# Fitting a minibinder to a HEPN domain protein

The target was a HEPN domain-containing protein from Bacillota: MSDIQLKHDLARAKMEKAREAWEEALWCFKGEKYPATVNRLYYSMYRACLAVLTFESKIPVKHTAVIGHVNKKYVKQGLLPTELGRFLHRLQTARVEGDYKGKEFTREEVEELIAYGETALTVIENLVNKVIFQYKELNGSSELD

The starting design was a minibinder of 73 residues: NLALLREHRQFMQQHMTPRKRRRFMPAYQRMARRLKSVSKKSGPLELMKVFAEAQAVANDIIANAEDAEEEEQ

Modelled complex:
């Protein structure tokens, strides 16, 4: 298979891993394990952001920097909505509070994060689809201009 | 919400020729009307949902434009 097809398959696999973490979050939520729910939501978003970055020559090493890079490159450039950028920041903060500071989340807080997370995954996946198409155009045919 | 419209227009401008943009202007205008109809009273979650719909329309436009230009030119 071409190198383009391998990158395409890799981006899809990363989105699949993001969806797996999403389903883990829903399972934790059913078990009323709210800090764990927030943790799995965070890693779902992180993995989706990794999928967006599959075609870049340089990628941040630290997972916390990956979300920041997506905000800078895509939200700032208008390719993702500001509302998503705010959600990702909110989720990153909530993950730290849950993992390291013992925050007790209410069911309502976590339900709201789940609702945003569901839509956020769709928005990010639609960007992954666009980025895949752009990569094929730049490496397989003439420029779009 | 005008930010969503500008972000989508910028994407089309970066990745389509002027000829492609004119060809797909009706789909863009339908999307813009949908975005405008919900922006006044929508919260952040609903704005993200509308953005996702706009992305889907944009991705369809791009896929159809590629098919039309598959021939070497």
């Amino acid at each position: 298979m071409s190198d383009i097809q391998l990158k395409h398959d890799l981006a899809r696999a990363k989105m699949e891993k993001a969806r797996e973490a999403w389903e883990e979050a829903l399972w934790c939520f059913k078990g009323e394990k709210y800090p764990a729910t927030v943790n799995r939501l965070y890693y779902s978003m992180y993995r989706a952001c990794l999928a967006v970055l599959t075609f870049e020559s340089k990628i941040p090493v630290k997972h916390t920097a990956v979300i920041g890079h997506v905000n800078k490159k895509y939200v700032k450039q208008g390719l993702l909505p500001t509302e998503l950028g705010r959600f990702l920041h909110r989720l990153q903060t909530a993950r730290v509070e849950g993992d390291y500071k013992g925050k007790e989340f209410t069911r309502e807080e976590v339900e709201e994060l789940i609702a945003y997370g569901e839509t956020a995954l769709t928005v990010i996946e639609n960007l992954v689809n666009k980025v895949i198409f752009q990569y094929k155009e730049l490496n397989g045919s003439s420029e779009l201009d | 919400n005008l930010a969503l419209l500008r972000e989508h227009r910028q994407f089309m401008q970066q990745h389509m020729t002027p000829r492609k943009r004119r060809r797909f202007m009706p789909a863009y205008q339908r999307m813009a009307r949908r975005l405008k109809s919900v922006s006044k009273k929508s919260g952040p979650l609903e704005l993200m949902k509308v953005f996702a719909e706009a992305q889907a329309v944009a991705n369809d436009i791009i896929a159809n434009a590629e098919d039309a230009e598959e021939e070497e030119q």

No binding was measured, and every structure and outcome here came from a computational prediction.

The binder's third helix lay across a mostly helical site. At one end, Pro44, Leu45 and Met48 gathered around the target's Tyr116. In the middle, Gln55 met the target's Val123 and Asn126, and at the far end Ile62 and Glu66 rested on its Phe133. Throughout, residues numbered up to 73 belong to the binder and higher ones to the target. Each mutant was compared with the parent sequence, the best design up to that point.

## The two ends of helix 3

His15Leu+Glu66Phe was a probable impairment of binding, and a large one. His15, on helix 1, had no lasting target contact, while Glu66 lay against Phe133. Two aromatic rings can pair well, but this mutant could not be placed reliably on the target, leaving no contacts to show which substitution hurt.

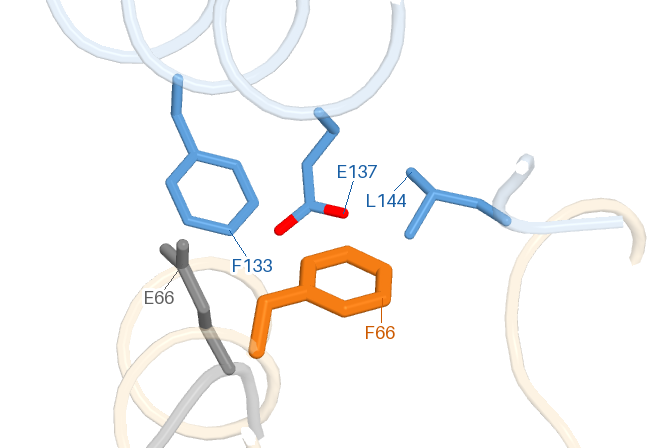
Glu66Phe overlaid on the parent's pose near target Phe133 and Glu137, with the old side chain gray, the new one orange and target residues blue. Here and below, any dashes link polar atoms that lie close in one sampled model; the text counts only contacts that most of the models share.

The prediction for Pro44Phe+Met48Asn was strongly unfavorable. Pro44 had touched Glu83 and Tyr116, and Met48 had reached both of those plus Leu84, Thr119 and Ala120. No dependable binding arrangement emerged. A short, polar asparagine probably filled methionine's niche poorly, though the bulky ring at 44 may also have interfered.

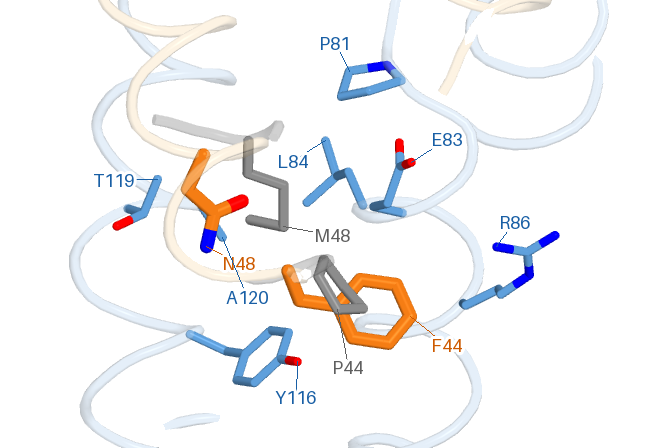
Pro44Phe+Met48Asn overlaid on the parent's pose, with target Glu83, Leu84, Tyr116 and Thr119.

The predicted outcome of Leu47Lys+Glu66Gln for engagement of the target was an improvement. Leu47 had leaned on the acidic Glu83, and lysine kept that contact while adding a salt bridge. Gln66 lay on Phe133 as glutamate had. The new charge pair was a plausible cause, although neither substitution was tested alone. This mutant became the parent sequence.

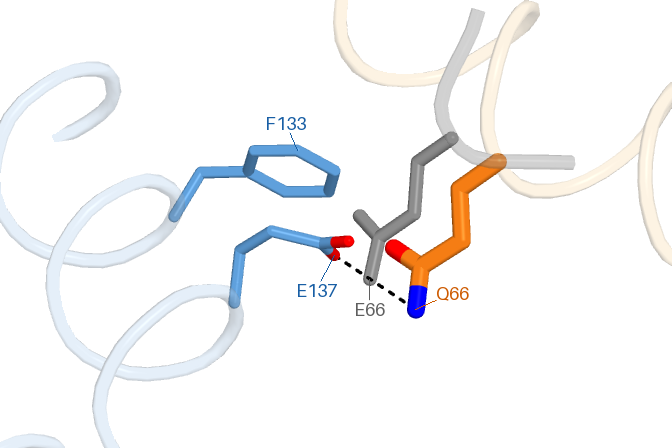
Glu66Gln beside target Phe133 and Glu137.

## Helix 1 and the long face of helix 3

Ala3Tyr+Lys49Arg was a probable impairment. Ala3 had sat against Gly78 in a target loop, whereas tyrosine only grazed Gln77 and Gly78, perhaps too large to settle there. Arg49 kept lysine's contact with Thr119. Elsewhere, Glu7 and Phe51 both lost touch with Leu79, and Phe51 picked up Val123.

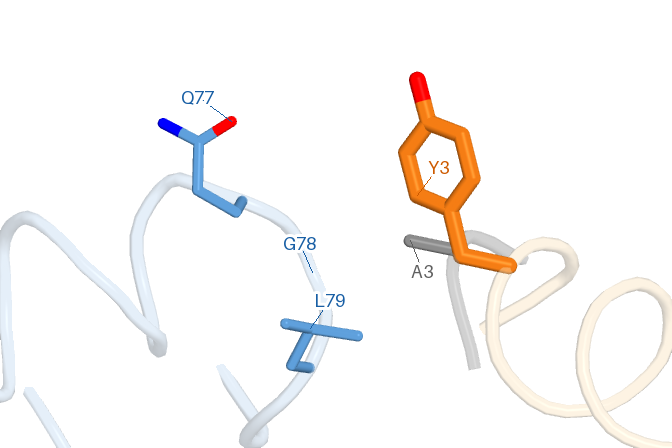
Ala3Tyr beside target Gln77, Gly78 and Leu79.

The computed effect of Ile62Ser+Gln66Glu on binding was about null, and the parent sequence stayed. Both positions still touched Phe133, even with a small serine at 62. The restored Glu66 sat near the like-charged Glu137 at no evident net cost, hinting that Lys47 had mattered more in the earlier gain.

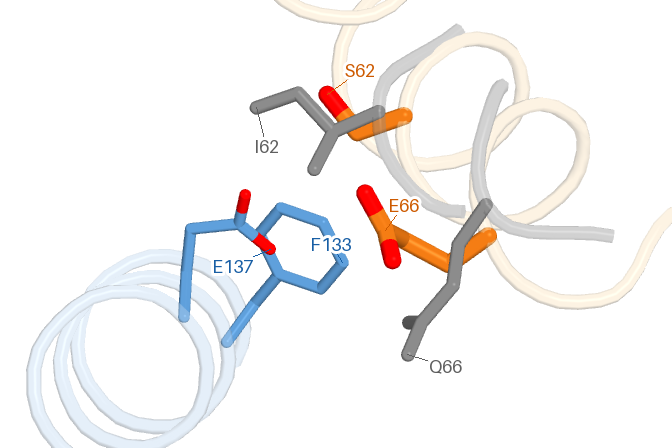
Ile62Ser+Gln66Glu with target Phe133 and Glu137.

For Leu45Phe+Gln55Ile, the modelled outcome was a loss. Gln55 had hydrogen-bonded to Asn126 and the backbone of Val123. Isoleucine's side chain cannot make such bonds, and it merely rested on Asn126 and Lys130. Phe45 kept Ala115 and Tyr116 but gave up Thr119. Other contacts shifted too, and new ones from helix 1 to Glu137 and Leu138 apparently did not compensate.

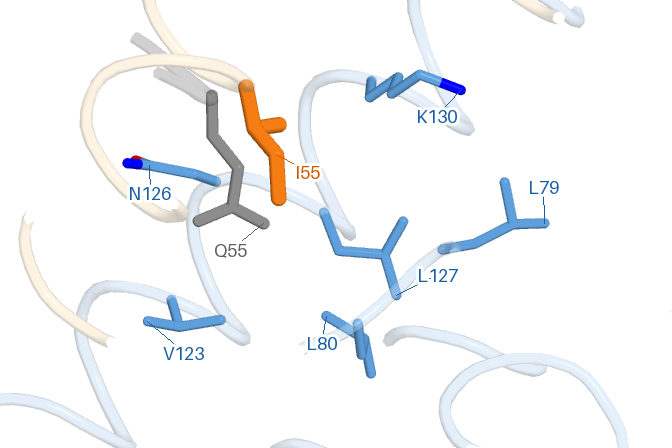
Gln55Ile among target Val123, Asn126, Leu127 and Lys130.

Met48Tyr+Lys49Asn came out as a probable severe impairment. Met48 had nestled among Glu83, Leu84, Thr119 and Ala120, with Lys49 also on Thr119, but the mutant's position on the target was uncertain. A rigid ring may not fit where flexible methionine did, though shortening residue 49 could have contributed.

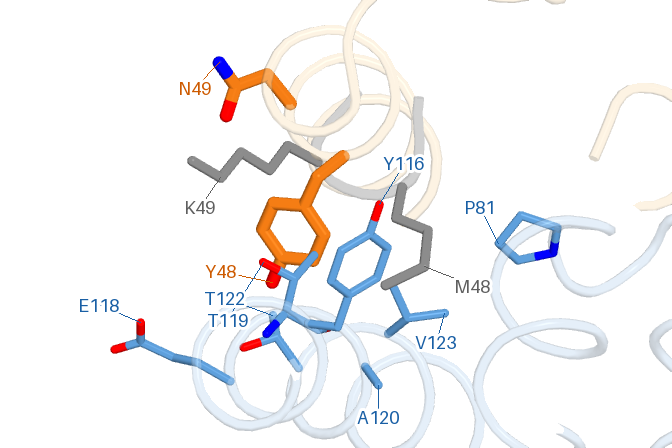
Met48Tyr+Lys49Asn overlaid on the parent's pose, with target Tyr116, Thr119 and Ala120.

The prediction for Glu7Val+Ala52Thr was unfavorable. Valine kept Glu7's contact with Leu79 but lost its salt bridge to Lys130. Thr52 pressed against Thr122 and Val123, and the backbone hydrogen bond from Ala52 to Asn126 was gone. Either missing polar link could explain the decline.

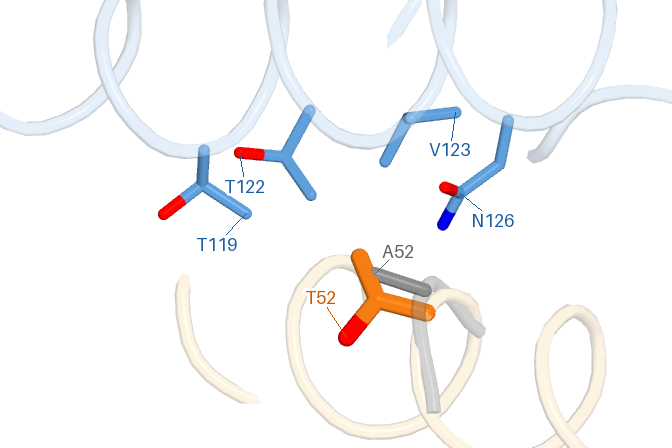
Ala52Thr with target Thr122, Val123 and Asn126.

The outcome of Leu2Gly+Asn64Ala for predicted engagement was essentially no change. Neither position touched the target consistently before or after, and the substitutions were not kept.

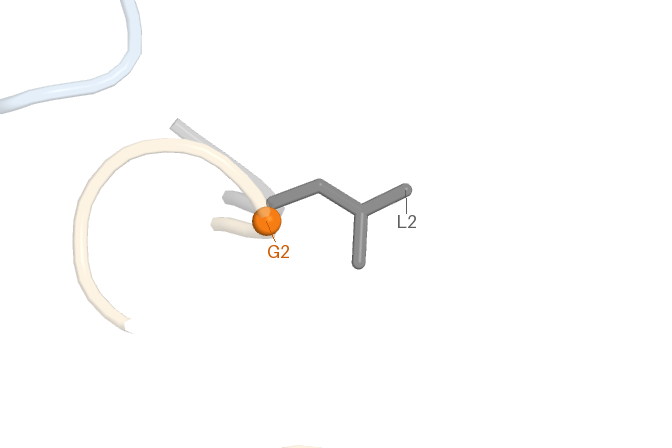
Leu2Gly, with no target residue near enough to draw.

Lys49Leu+Gln55Met was a probable major impairment. Leu49 only brushed Thr119, where lysine had made firm contact. Met55 lay against Asn126 and Leu127 without glutamine's hydrogen bonds. As with isoleucine, hydrophobic contact seemed a poor exchange for those bonds, although both mutants carried a second substitution.

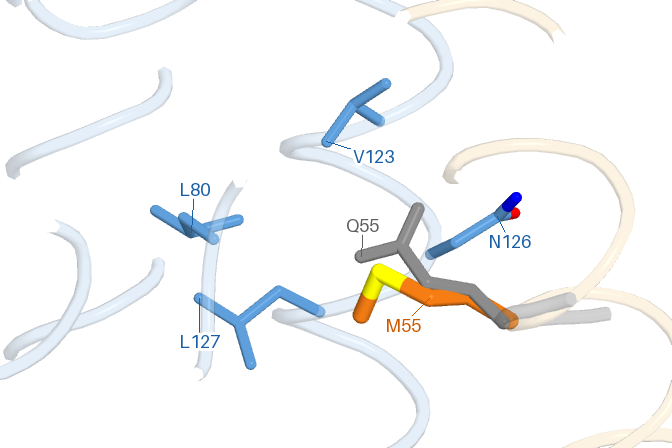
Gln55Met among target Leu80, Val123, Asn126 and Leu127.

The computed effect of Leu45Asp+Gln66Asp on binding was sharply unfavorable. Leu45 had covered Ala115, Tyr116 and Thr119, and Gln66 had touched Phe133, but the mutant gave no trustworthy complex. Burying a charge at 45 was the likelier problem, since an acid at 66 had been tolerated before.

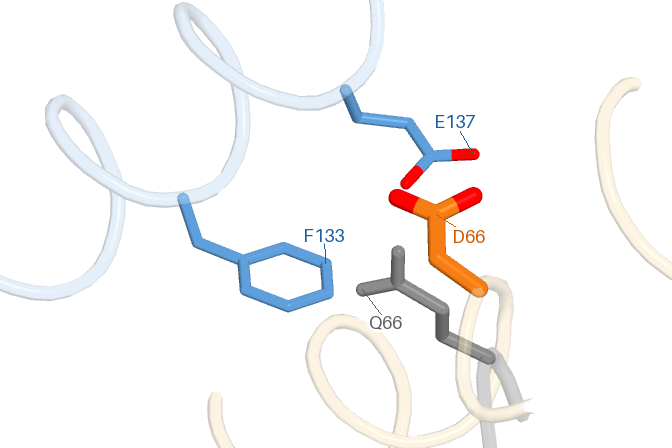
Gln66Asp overlaid on the parent's pose near target Phe133 and Glu137.

## The Gly78 loop and the rim

For Asn1Ser+Leu4Phe, the predicted outcome was an improvement. Leu4 had only skimmed Gly78, Leu79 and Lys130, whereas Phe4 formed a backbone-to-backbone hydrogen bond with Gly78. The ring cannot make that bond itself, so it may have helped position the main chain. Ser1 grazed Gly78 as asparagine had, and Phe51 let go of Leu79. Both substitutions entered the parent sequence.

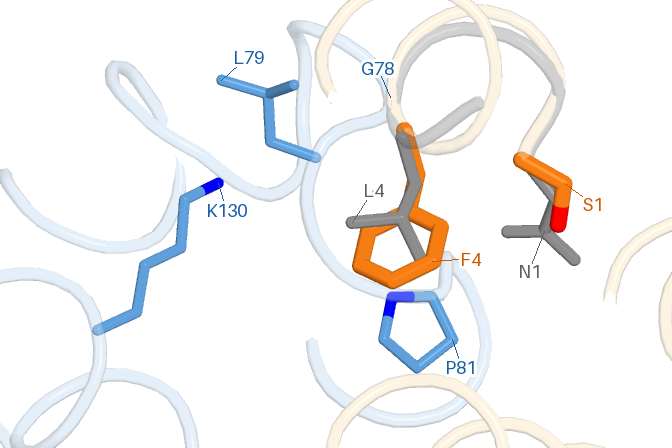
Asn1Ser+Leu4Phe with target Gly78, Leu79, Pro81 and Lys130.

Ser42Ala+Ala63Glu was a probable wash and was not carried forward. Position 42, in a binder loop, had no stable target contact either way, and Glu63 touched Phe133 just as alanine had.

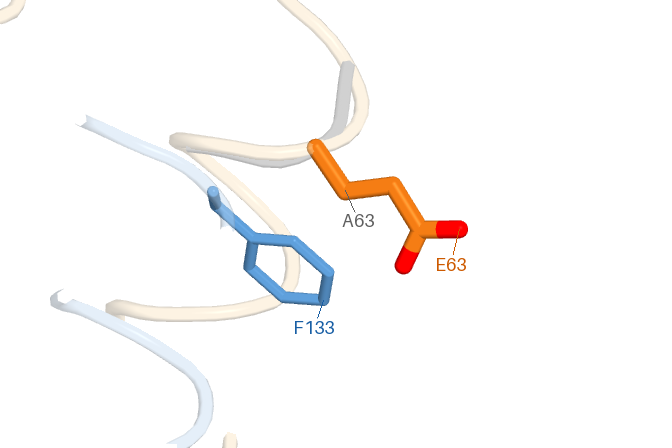
Ala63Glu beside target Phe133.

## From Tyr116 to Asn126

The prediction for Leu45Tyr+Phe51Asn was heavily unfavorable. Leu45 had lain on Ala115, Tyr116 and Thr119, and Phe51 on Leu80 and Pro81. The mutant found no convincing placement. Tyrosine may have crowded the first patch, while asparagine probably left the second, nonpolar one poorly covered.

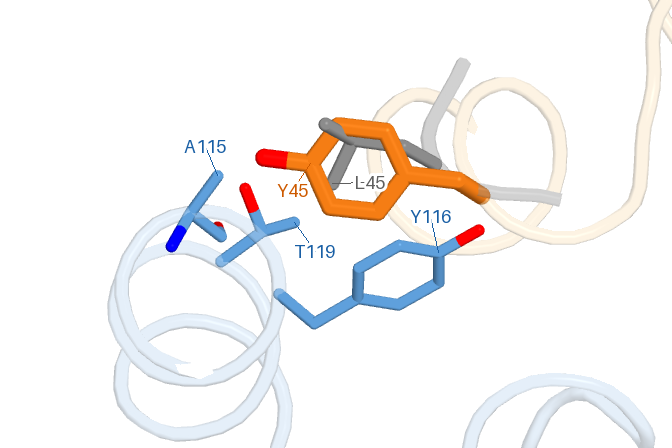
Leu45Tyr overlaid on the parent's pose, with target Ala115, Tyr116 and Thr119.

The outcome of Ser1His+Asn59Thr for modelled engagement was a loss. Asn59 had hydrogen-bonded to the backbone of Asn126 and touched Lys130, but threonine held neither, perhaps for lack of reach. His1 made only glancing contact with Gly78 and Pro81. Ala52's bond to Asn126 and Met48's contact with Thr119 also disappeared.

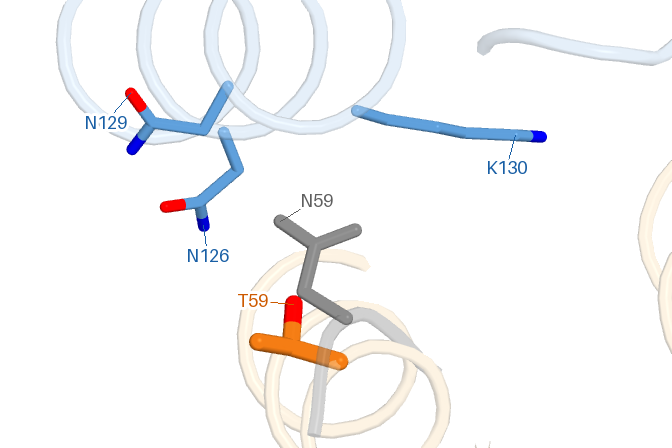
Asn59Thr with target Asn126, Asn129 and Lys130.

## The flanks of helix 3

Ala63Glu+Ala68Pro was a probable wash, leaving the parent sequence in place. Glu63 again preserved the Phe133 contact, and position 68, in the tail, had no settled target partner before or after. Asn59 slipped off Lys130 without apparent penalty.

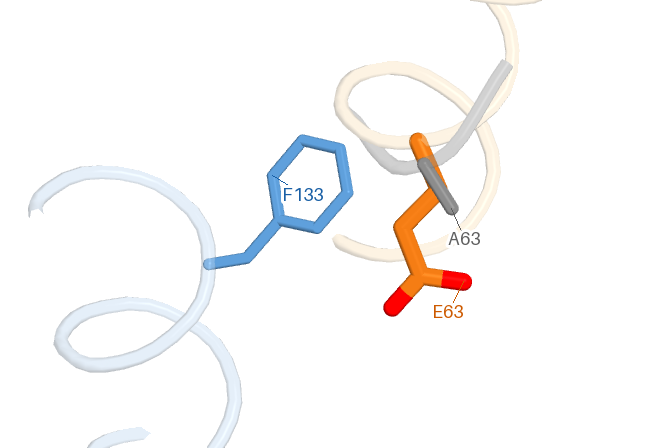
Ala63Glu next to target Phe133.

The computed effect of Ser37Glu+Val38Ala on binding was roughly null, and neither substitution was kept. These helix 2 positions made no regular target contact in either form, although Pro44 lost touch with Glu83.

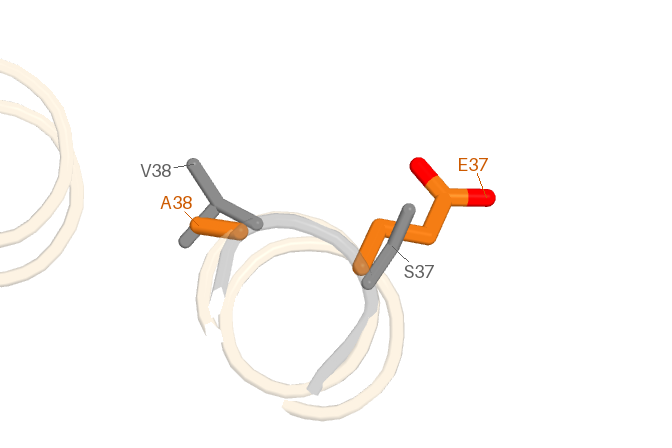
Ser37Glu+Val38Ala, with no target residue within drawing range.

## The whole interface

The best design carried Asn1Ser+Leu4Phe+Leu47Lys+Glu66Gln and was predicted to be far better than the start, with a confidently modelled interface. Its sequence was: SLAFLREHRQFMQQHMTPRKRRRFMPAYQRMARRLKSVSKKSGPLEKMKVFAEAQAVANDIIANAQDAEEEEQ

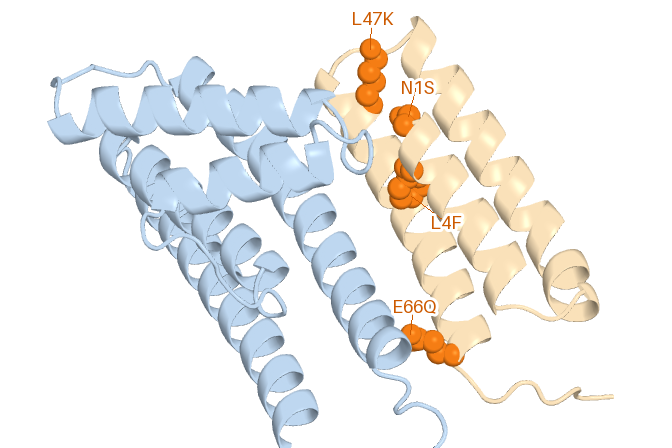
The final complex, with the target pale blue, the binder pale orange and side chains that differ from the start as orange spheres.

Because substitutions came in pairs, the preferences of single positions remain inferences. The predictions favored a nonpolar anchor of Pro44, Leu45 and Met48 around the target's Tyr116, with Phe51 covering Leu80 and Pro81. Around the target's Asn126 they favored hydrogen bonds, supplied by glutamine at 55, asparagine at 59 and the backbone of a small alanine at 52. At the edges they favored opposite charges, Lys47 for the target's Glu83 and Glu7 for its Lys130, along with a small Ala3 and the backbone of Phe4 against Gly78.

Positions 62, 63 and 66, facing the target's Phe133, accepted some variation. The predictions argued against polar or bulkier residues in the anchor, hydrophobic replacements for Gln55, and substitutions that broke the hydrogen bonds to Asn126.